The target is a PTS EIIA type-2 domain-containing protein from Silvanigrellaceae.

Target sequence: MTIQIIRNLIKNQSASLFLESDSKENILKEIAEKISVSKKNHDKVEIFTGLKERETKASTGVEFGIAIPHTFISKINETELFLFLSKKGVEFDSFDHEPTKLFFVILSPKYPKTPKISKLNIMANICRSMRIETLRKRILSANNLEEILLYLENS

Starting nanobody (VHH), numbered sequentially rather than by an antibody scheme: QVQLVESGGGMVQPGGSLRLSCAASGFTFGDLAMSWVRRAPGKGPEWVSTILFLTGRKSYADSVKGRFTISRDNAKNTLYLQMNSLKPEDTALYYCATGFGMSPDGFDHWGQGTQVTVSS

Here is the predicted structure of the unmutated complex.
């Protein structure tokens, strides 16, 4: 049930899965651009600036090659989740000092609203799911989003 | 609604011990990183210790290593900080928090704090 929340939030993602940038700032720019191209009312400057400002406060790189970049943006009513992969990995100032390859990007409504699923709930689900080593490794070696959706469904 | 409530502070002589507690509600406790942060008089917030998201590994500021131990009891939704060999420079308001990294700027939810005073 918990893993199905992640699957349900990303199942209709049209943004391209793979990231190619090789630096922390540039990968945040690439994420913002891919989201902006894929969704109406998603301004790339607002997304990039928000992700960068949040990252400057403290890195969202956690462990095992995973990061959870997040920010608040205008013009959305519900919390959104996007998933991206960097095959080469990028230095993201993670706690375990390993390059980051898997990016869970959370966009939350900027004004005080009560979204159906809170940012903290999504983060908790990501962490619970990524503790499952076999699931994490399968996602890291996936070739497309459809494979990731299948792995999430069968977990 | 997320709530964090610290307790267990007090006055203690140098060399003494205290155990702080942080009761948490409004989220699934064991799934998020939990941290202790302190604010000494006239100073900004200083990260003290974190129990991490994925592994549950514990990390400590150099100034407290070997003296402080972070732990949690998921059944009680409670975070603990065992503080031994206390020094006057440990005097501070101690907060528990949840968020990212080992920097107070990255923490999303904070308690009200509990005062620890170490003086002879």
């Amino acid at each position: 049930m918990t893993i199905q929340i992640i699957r349900n939030l990303i199942k209709n993602q049209s943004a391209s899965l793979f990231l190619e940038s090789d630096s922390k700032e540039n990968i945040l720019k690439e994420i913002a651009e891919k989201i902006s191209v894929s969704k109406k009312n998603h301004d790339k400057v607002e997304i990039f600036t928000g992700l960068k400002e949040r990252e400057t406060k403290a890195s969202t790189g956690v462990e095992f090659g995973i990061a959870i970049p997040h920010t608040f943006i205008s013009k959305i009513n519900e919390t959104e989740l996007f998933l991206f992969l960097s095959k080469k990995g990028v230095e993201f100032d993670s706690f375990d000092h390993e390059p980051t390859k898997l990016f869970f990007v959370i966009l939350s409504p900027k004004y005080p609203k009560t979204p159906k699923i809170s940012k903290l709930n999504i983060m908790a689900n990501i962490c619970r799911s990524m503790r499952i080593e076999t699931l994490r490794k399968r996602i890291l070696s996936a070739n497309n989003l459809e494979e990731i959706l299948l792995y999430l469904e069968n977990s | 609604q997320v709530q964090l409530v610290e307790s267990g502070g007090g006055m203690v002589q140098p060399g003494g011990s205290l155990r702080l507690s942080c009761a948490a509600s409004g989220f699934t406790f064991g799934d998020l990183a939990m941290s202790w942060v302190r604010r000494a008089p006239g100073k900004g917030p200083e990260w003290v210790s974190t129990i991490l998201f994925l592994t549950g590994r514990k990390s400590y500021a150099d100034s407290v290593k070997g003296r402080f131990t972070i732990s949690r009891d998921n059944a009680k939704n409670t975070l603990y900080l065992q503080m031994n060999s206390l020094k006057p420079e440990d005097t501070a308001l101690y907060y528990c928090a949840t968020g990212f990294g080992m920097s107070p700027d990255g923490f999303d939810h904070w308690g009200q704090g509990t005062q620890v005073t170490v003086s002879s």

All structures and effects on binding here are computed predictions, plausible but not measured.

## Mutant 1: L32F

L32F, in the binder's CDR1, is predicted to be strongly deleterious. The leucine rests against L120, M123 and A124 on a target helix, whereas with phenylalanine the nanobody cannot be placed reliably. Both side chains are hydrophobic, so the larger, stiffer ring may be hard to accommodate in this particular sequence. The starting design remains the running best.

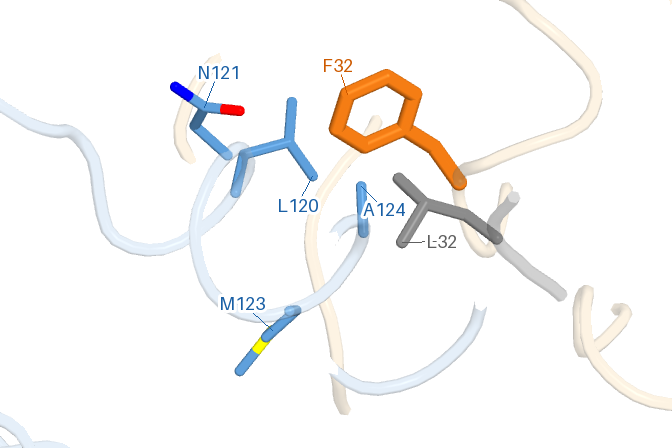
L32F beside target L120, M123 and A124, with the old side chain in gray, the new one in orange and target residues in blue. These views use one predicted model apiece and draw its polar contacts as dashes; only those that persist from model to model count as bonds in the text.

## Mutant 2: L54K

L54K, in CDR2, ranks far lower than the start. The leucine lies against target E63, F64, C127 and R131, and no dependable complex emerges with lysine. A positive charge is probably unwelcome in this partly hydrophobic site beside R131, even with the acidic E63 nearby.

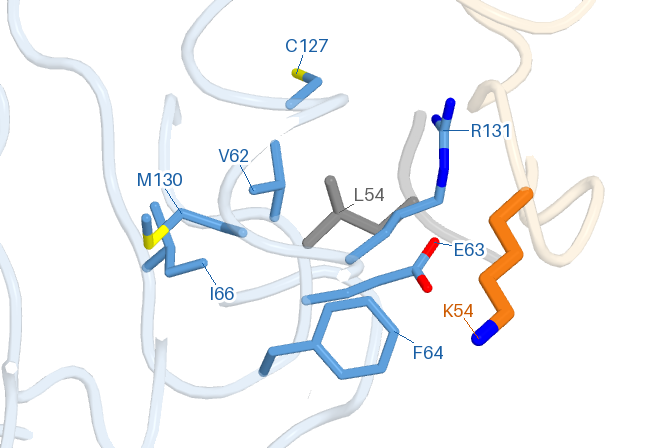
L54K among target E63, F64, C127 and R131.

## Mutant 3: F53Q

F53Q, in CDR2, is predicted to boost binding and becomes the running best. Glutamine keeps the phenylalanine's contacts with target V62 and C127 and the backbone hydrogen bond to target R131, while binder L54 stops touching R131. These contacts do not explain the gain, but they suggest that an aromatic ring is unnecessary here.

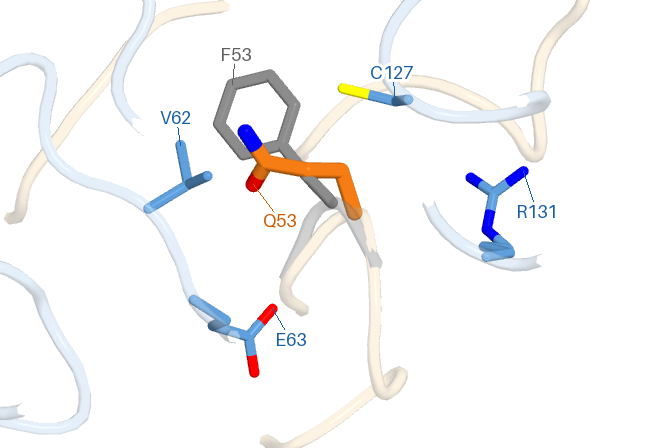
F53Q with target V62, C127 and R131.

## Mutant 4: L54D

L54D is predicted to diminish binding sharply. In the running best, this CDR2 leucine meets target E63, F64 and C127; aspartate leaves the binding mode uncertain. Repulsion from E63 could contribute, but since both charges fare badly, the loss of hydrophobic packing is the simpler inference.

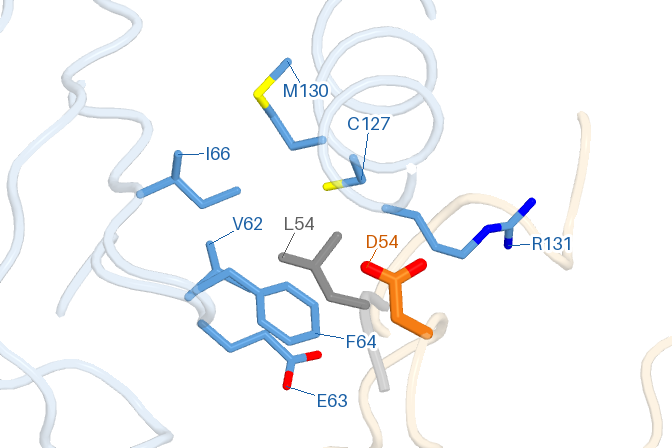
L54D near target E63, F64 and C127.

## Mutant 5: T55Y

T55Y, one step further along CDR2, ranks much lower. Threonine hydrogen-bonds to target E63 through both backbone and side chain, and tucks against E63 and F64. The tyrosine mutant has no trustworthy placement. Tyrosine also carries a hydroxyl, but at the far end of a bulky ring, where it presumably cannot reproduce that close fit.

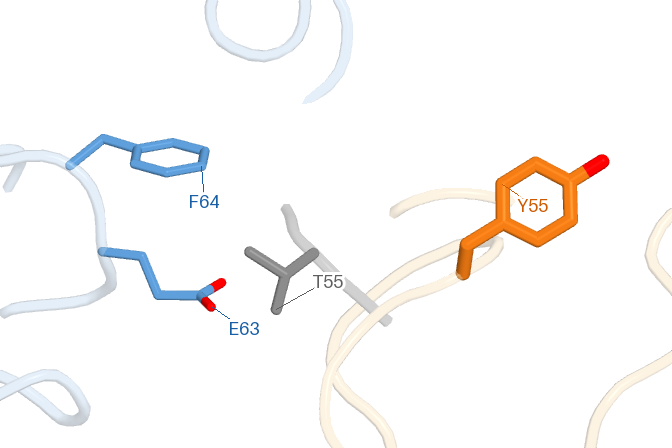
T55Y laid onto the earlier design's pose, beside target E63 and F64.

## Mutant 6: Q53L + T55S

The CDR2 pair Q53L + T55S is predicted to be deleterious. Leucine 53 keeps the contact with target C127 and the backbone bond to R131, but loses V62. Serine 55 preserves both hydrogen bonds to target E63 and still touches F64, yet, lacking threonine's methyl group, no longer packs against E63. Binder L54 gains target V62 and M130, evidently without compensating. Either mutation, or both, could be responsible.

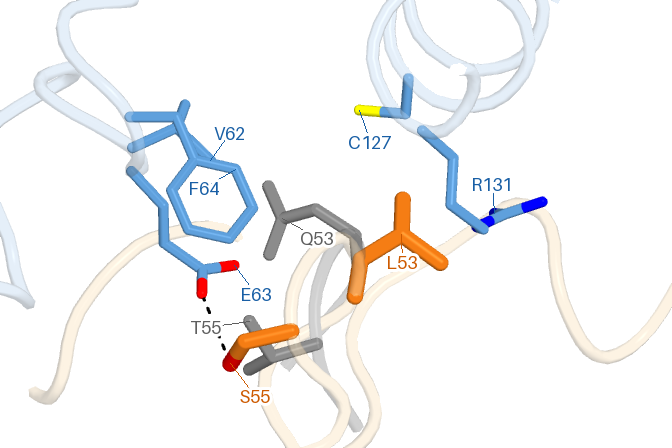
Q53L + T55S with target V62, E63, F64, C127 and R131.

## Mutant 7: L54G

With L54G, the design ranks far below the running best. Glycine removes the side chain that meets target E63, F64 and C127, and the complex can no longer be modelled with confidence. No charge is introduced this time, which strengthens the inference that leucine's packing matters. Glycine may also make CDR2 more flexible.

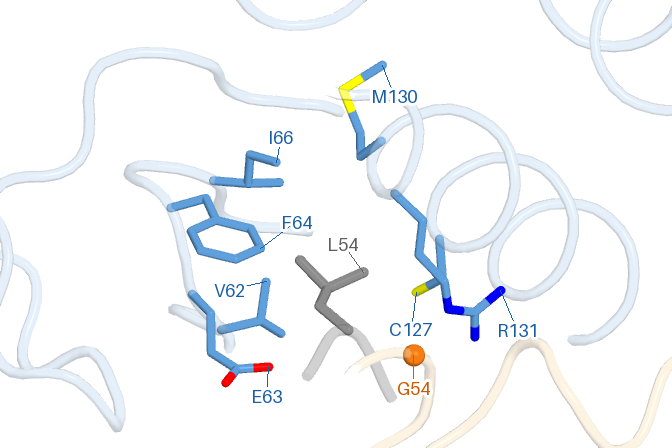
L54G laid onto the earlier design's pose, near target E63, F64 and C127.

## Mutant 8: T28A

T28A, in CDR1, is predicted to be beneficial and joins F53Q in the running best. Threonine only grazes target R128, and alanine lightly brushes A124 and R128. Next door, binder F27 now reaches target L120. The benefit may therefore be indirect, with a smaller residue at the rim letting the loop settle against the helix.

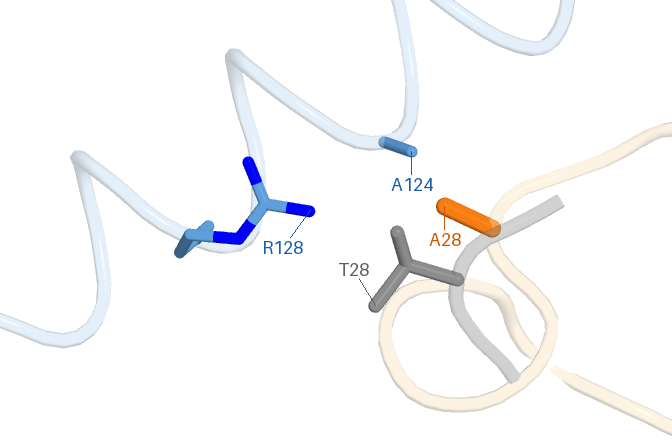
T28A beside target A124 and R128.

## Mutant 9: G30R

G30R, also in CDR1, ranks higher and is carried forward. Position 30 makes a backbone hydrogen bond to target R131 both before and after. Elsewhere, binder L54 picks up target V62 and R131, while binder D31 loses a backbone bond to R131. Two arginines offer no charge attraction, so one possibility is that replacing glycine steadies the loop and adjusts the neighboring packing.

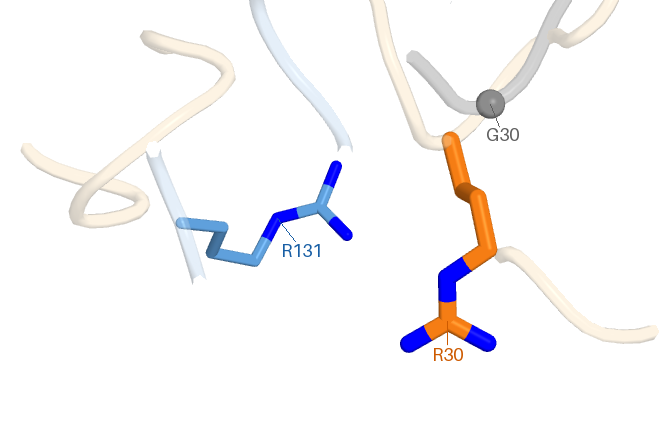
G30R next to target R131.

## Mutant 10: F100W

F100W, in CDR3, is predicted to diminish binding. Phenylalanine sits among target T60, V62, I68, H70 and M123. Tryptophan keeps the first three and adds hydrogen bonds to the target backbone at S59 and G61, but gives up H70 and M123. The new polar bonds apparently do not repay the poorer fit in this largely hydrophobic site.

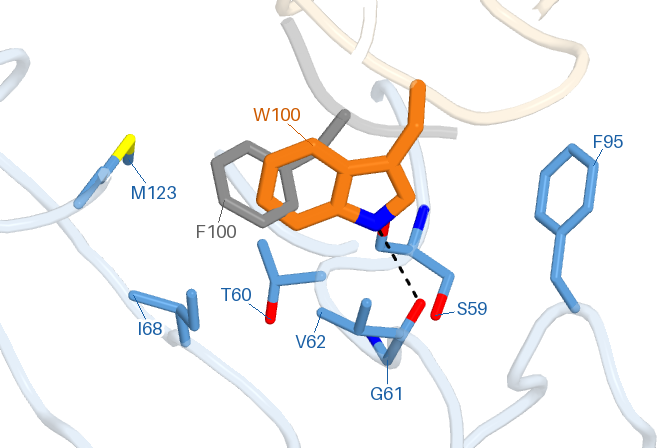
F100W among target S59, T60, G61, V62, I68 and M123.

## Mutant 11: F27Y + Q53T

F27Y + Q53T ranks far lower. In CDR1, F27 touches target L120, whereas tyrosine makes no consistent contact with the target. In CDR2, threonine retains the contact with target C127 and the backbone bond to R131, and even adds another hydrogen bond to R131. The lost hydrophobic contact is a plausible cause, but the two mutations' effects cannot be separated.

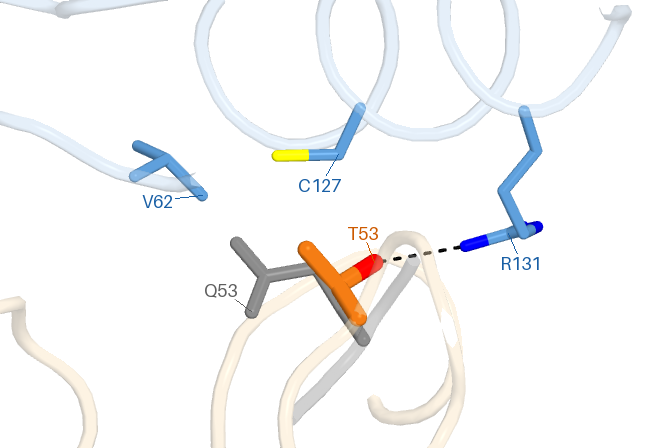
Q53T with target V62, C127 and R131.

## Mutant 12: L32F

L32F, now made in a design carrying T28A + G30R + F53Q, is predicted to boost binding and is kept. The ring covers the same target residues as leucine: L120, M123 and A124. Binder T50 gains target F95, and binder L54 forms a backbone bond to target E63. Meanwhile, binder F27 leaves L120, and binder D108 loses its salt bridge to target K119.

The same mutation is strongly disfavored in the starting design, so its effect depends on the surrounding sequence. The intervening mutations may let CDR1 accommodate the ring, although none is isolated as the reason.

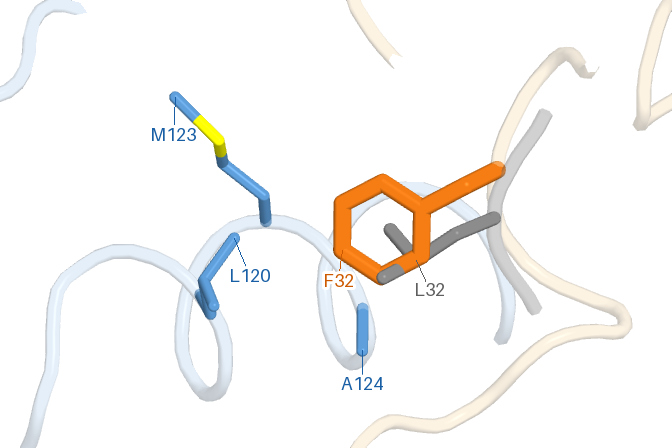
L32F against target L120, M123 and A124.

## Mutant 13: T55N

T55N is predicted to be highly deleterious. Asparagine retains both hydrogen bonds to target E63 and the contact with F64, but loses the packing against E63, and binder T50 parts from target F95. Together with the tyrosine and serine mutants, this suggests that threonine's compact, branched shape matters as well as its hydrogen bonding.

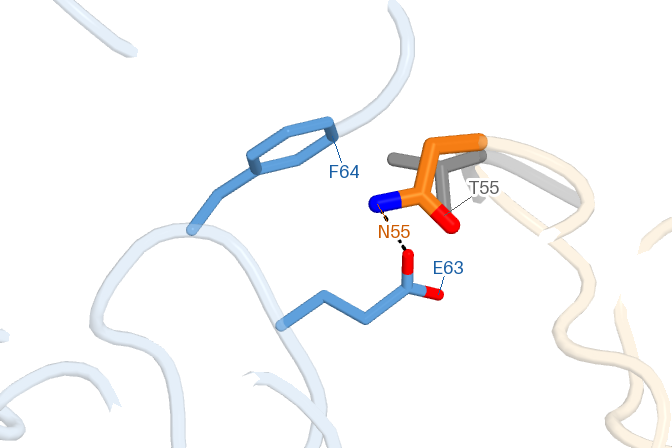
T55N beside target E63 and F64.

## Mutant 14: L52S + F107L

L52S + F107L ranks higher, and both mutations enter the running best. In CDR2, serine replaces leucine's packing against target E63 with a hydrogen bond and still touches target F95. Binder R57 gains target D96, while binder L54 loses its backbone bond to E63. Position 107, in CDR3, has no lasting target contact with either side chain. A hydroxyl is a natural partner for a carboxylate, making L52S the tempting explanation, but F107L could contribute by reshaping its loop.

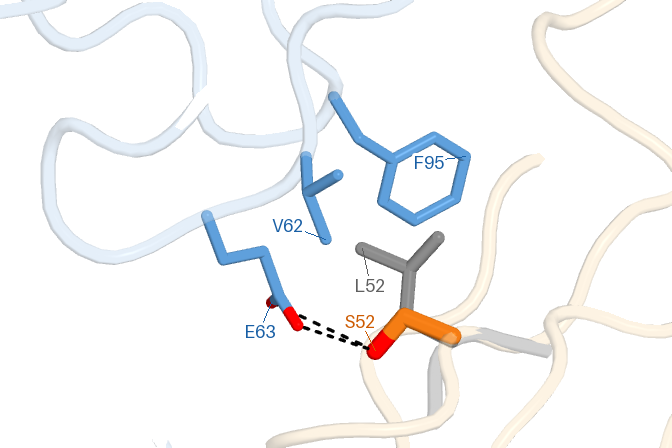
L52S with target V62, E63 and F95.

## Mutant 15: L54I + F100L

L54I + F100L is predicted to diminish binding. In CDR2, isoleucine keeps target V62, F64 and R131 but loses E63 and C127. In CDR3, leucine keeps target T60, I68 and M123 but loses V62 and H70. A backbone bond to target R54 appears at binder position 100 as the one from G106 disappears, and binder S103 bonds to the backbone of target K57. Binder F32 also loses M123, and T55 its backbone bond to E63. Both replacements are hydrophobic, so shape probably matters at one or both sites.

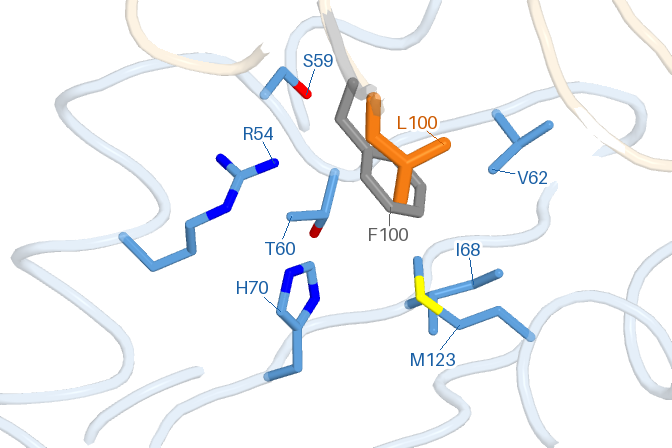
F100L among target R54, T60, V62, I68, H70 and M123.

## Mutant 16: D31P

D31P, in CDR1, ranks far lower. Proline still touches target A124 and R128, but cannot make aspartate's salt bridges to R128 and R131. Binder R30 and L54 also stop packing against R131, although binder Q53 regains target V62 and L54 its backbone bond to E63. The missing negative charge is the likely cause, perhaps compounded by proline's constraint on the backbone.

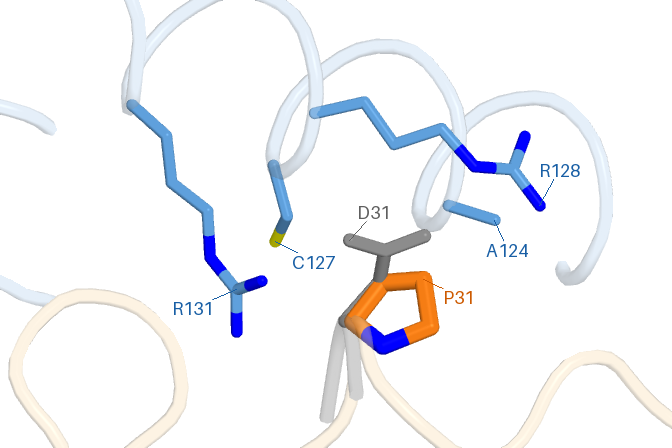
D31P beside target A124, R128 and R131.

## Mutant 17: S52N + R57K

S52N + R57K, both in CDR2, is predicted to be strongly deleterious. In the running best, binder S52 hydrogen-bonds to target E63 and touches F95, while binder R57 lies against target F95 and D96. The mutant yields no reliable complex, so its contacts cannot explain the drop. Asparagine may present its polar groups awkwardly, or lysine may be a poor substitute for arginine's flat guanidinium group.

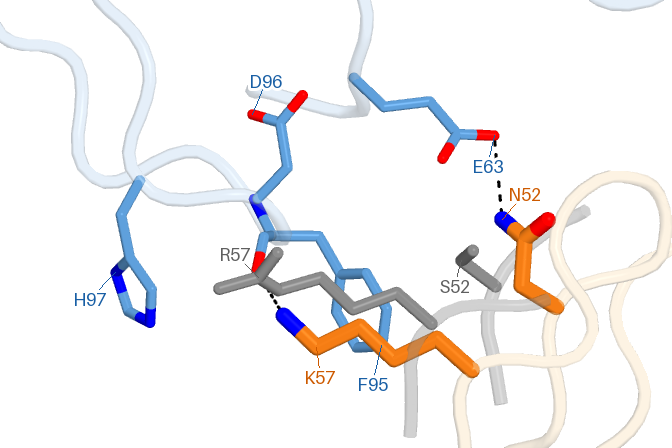
S52N + R57K near target E63, F95 and D96.

## The final design

The best design overall is mutant 14, which carries T28A + G30R + L32F + L52S + F53Q + F107L. It ranks far higher than the start, and its interface is confidently predicted.

Final sequence: QVQLVESGGGMVQPGGSLRLSCAASGFAFRDFAMSWVRRAPGKGPEWVSTISQLTGRKSYADSVKGRFTISRDNAKNTLYLQMNSLKPEDTALYYCATGFGMSPDGLDHWGQGTQVTVSS

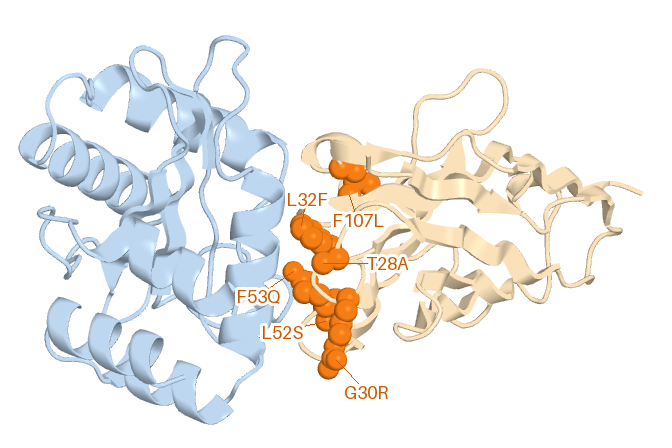
The whole final complex, with the target in pale blue, the binder in pale orange and side chains that differ from the start as orange spheres.

## What this target wants

The predictions favor three well-fitted hydrophobic side chains on the binder. F100 sits among target T60, V62, I68, H70 and M123; L54 spans target V62, E63, F64, C127 and R131; and F32 covers target L120, M123 and A124. That last phenylalanine is favored only in the design that already carries T28A + G30R + F53Q.

Around these, they favor compact polar partners for the target's charges: aspartate at binder position 31 for target R128 and R131, and threonine at 55 for target E63. Serine at 52 also bonds to E63, though its benefit is seen only alongside F107L. Glutamine at 53, alanine at 28 and arginine at 30 are each preferred to the starting residue, while binder T50, R57, S59 and M102 gather around target F95.

The predictions argue against a charge or glycine at binder position 54, tyrosine or asparagine at 55, proline at 31 and tryptophan at 100. More generally, they discourage giving up close packing at positions 55 and 100, even when hydrogen bonds are preserved or added.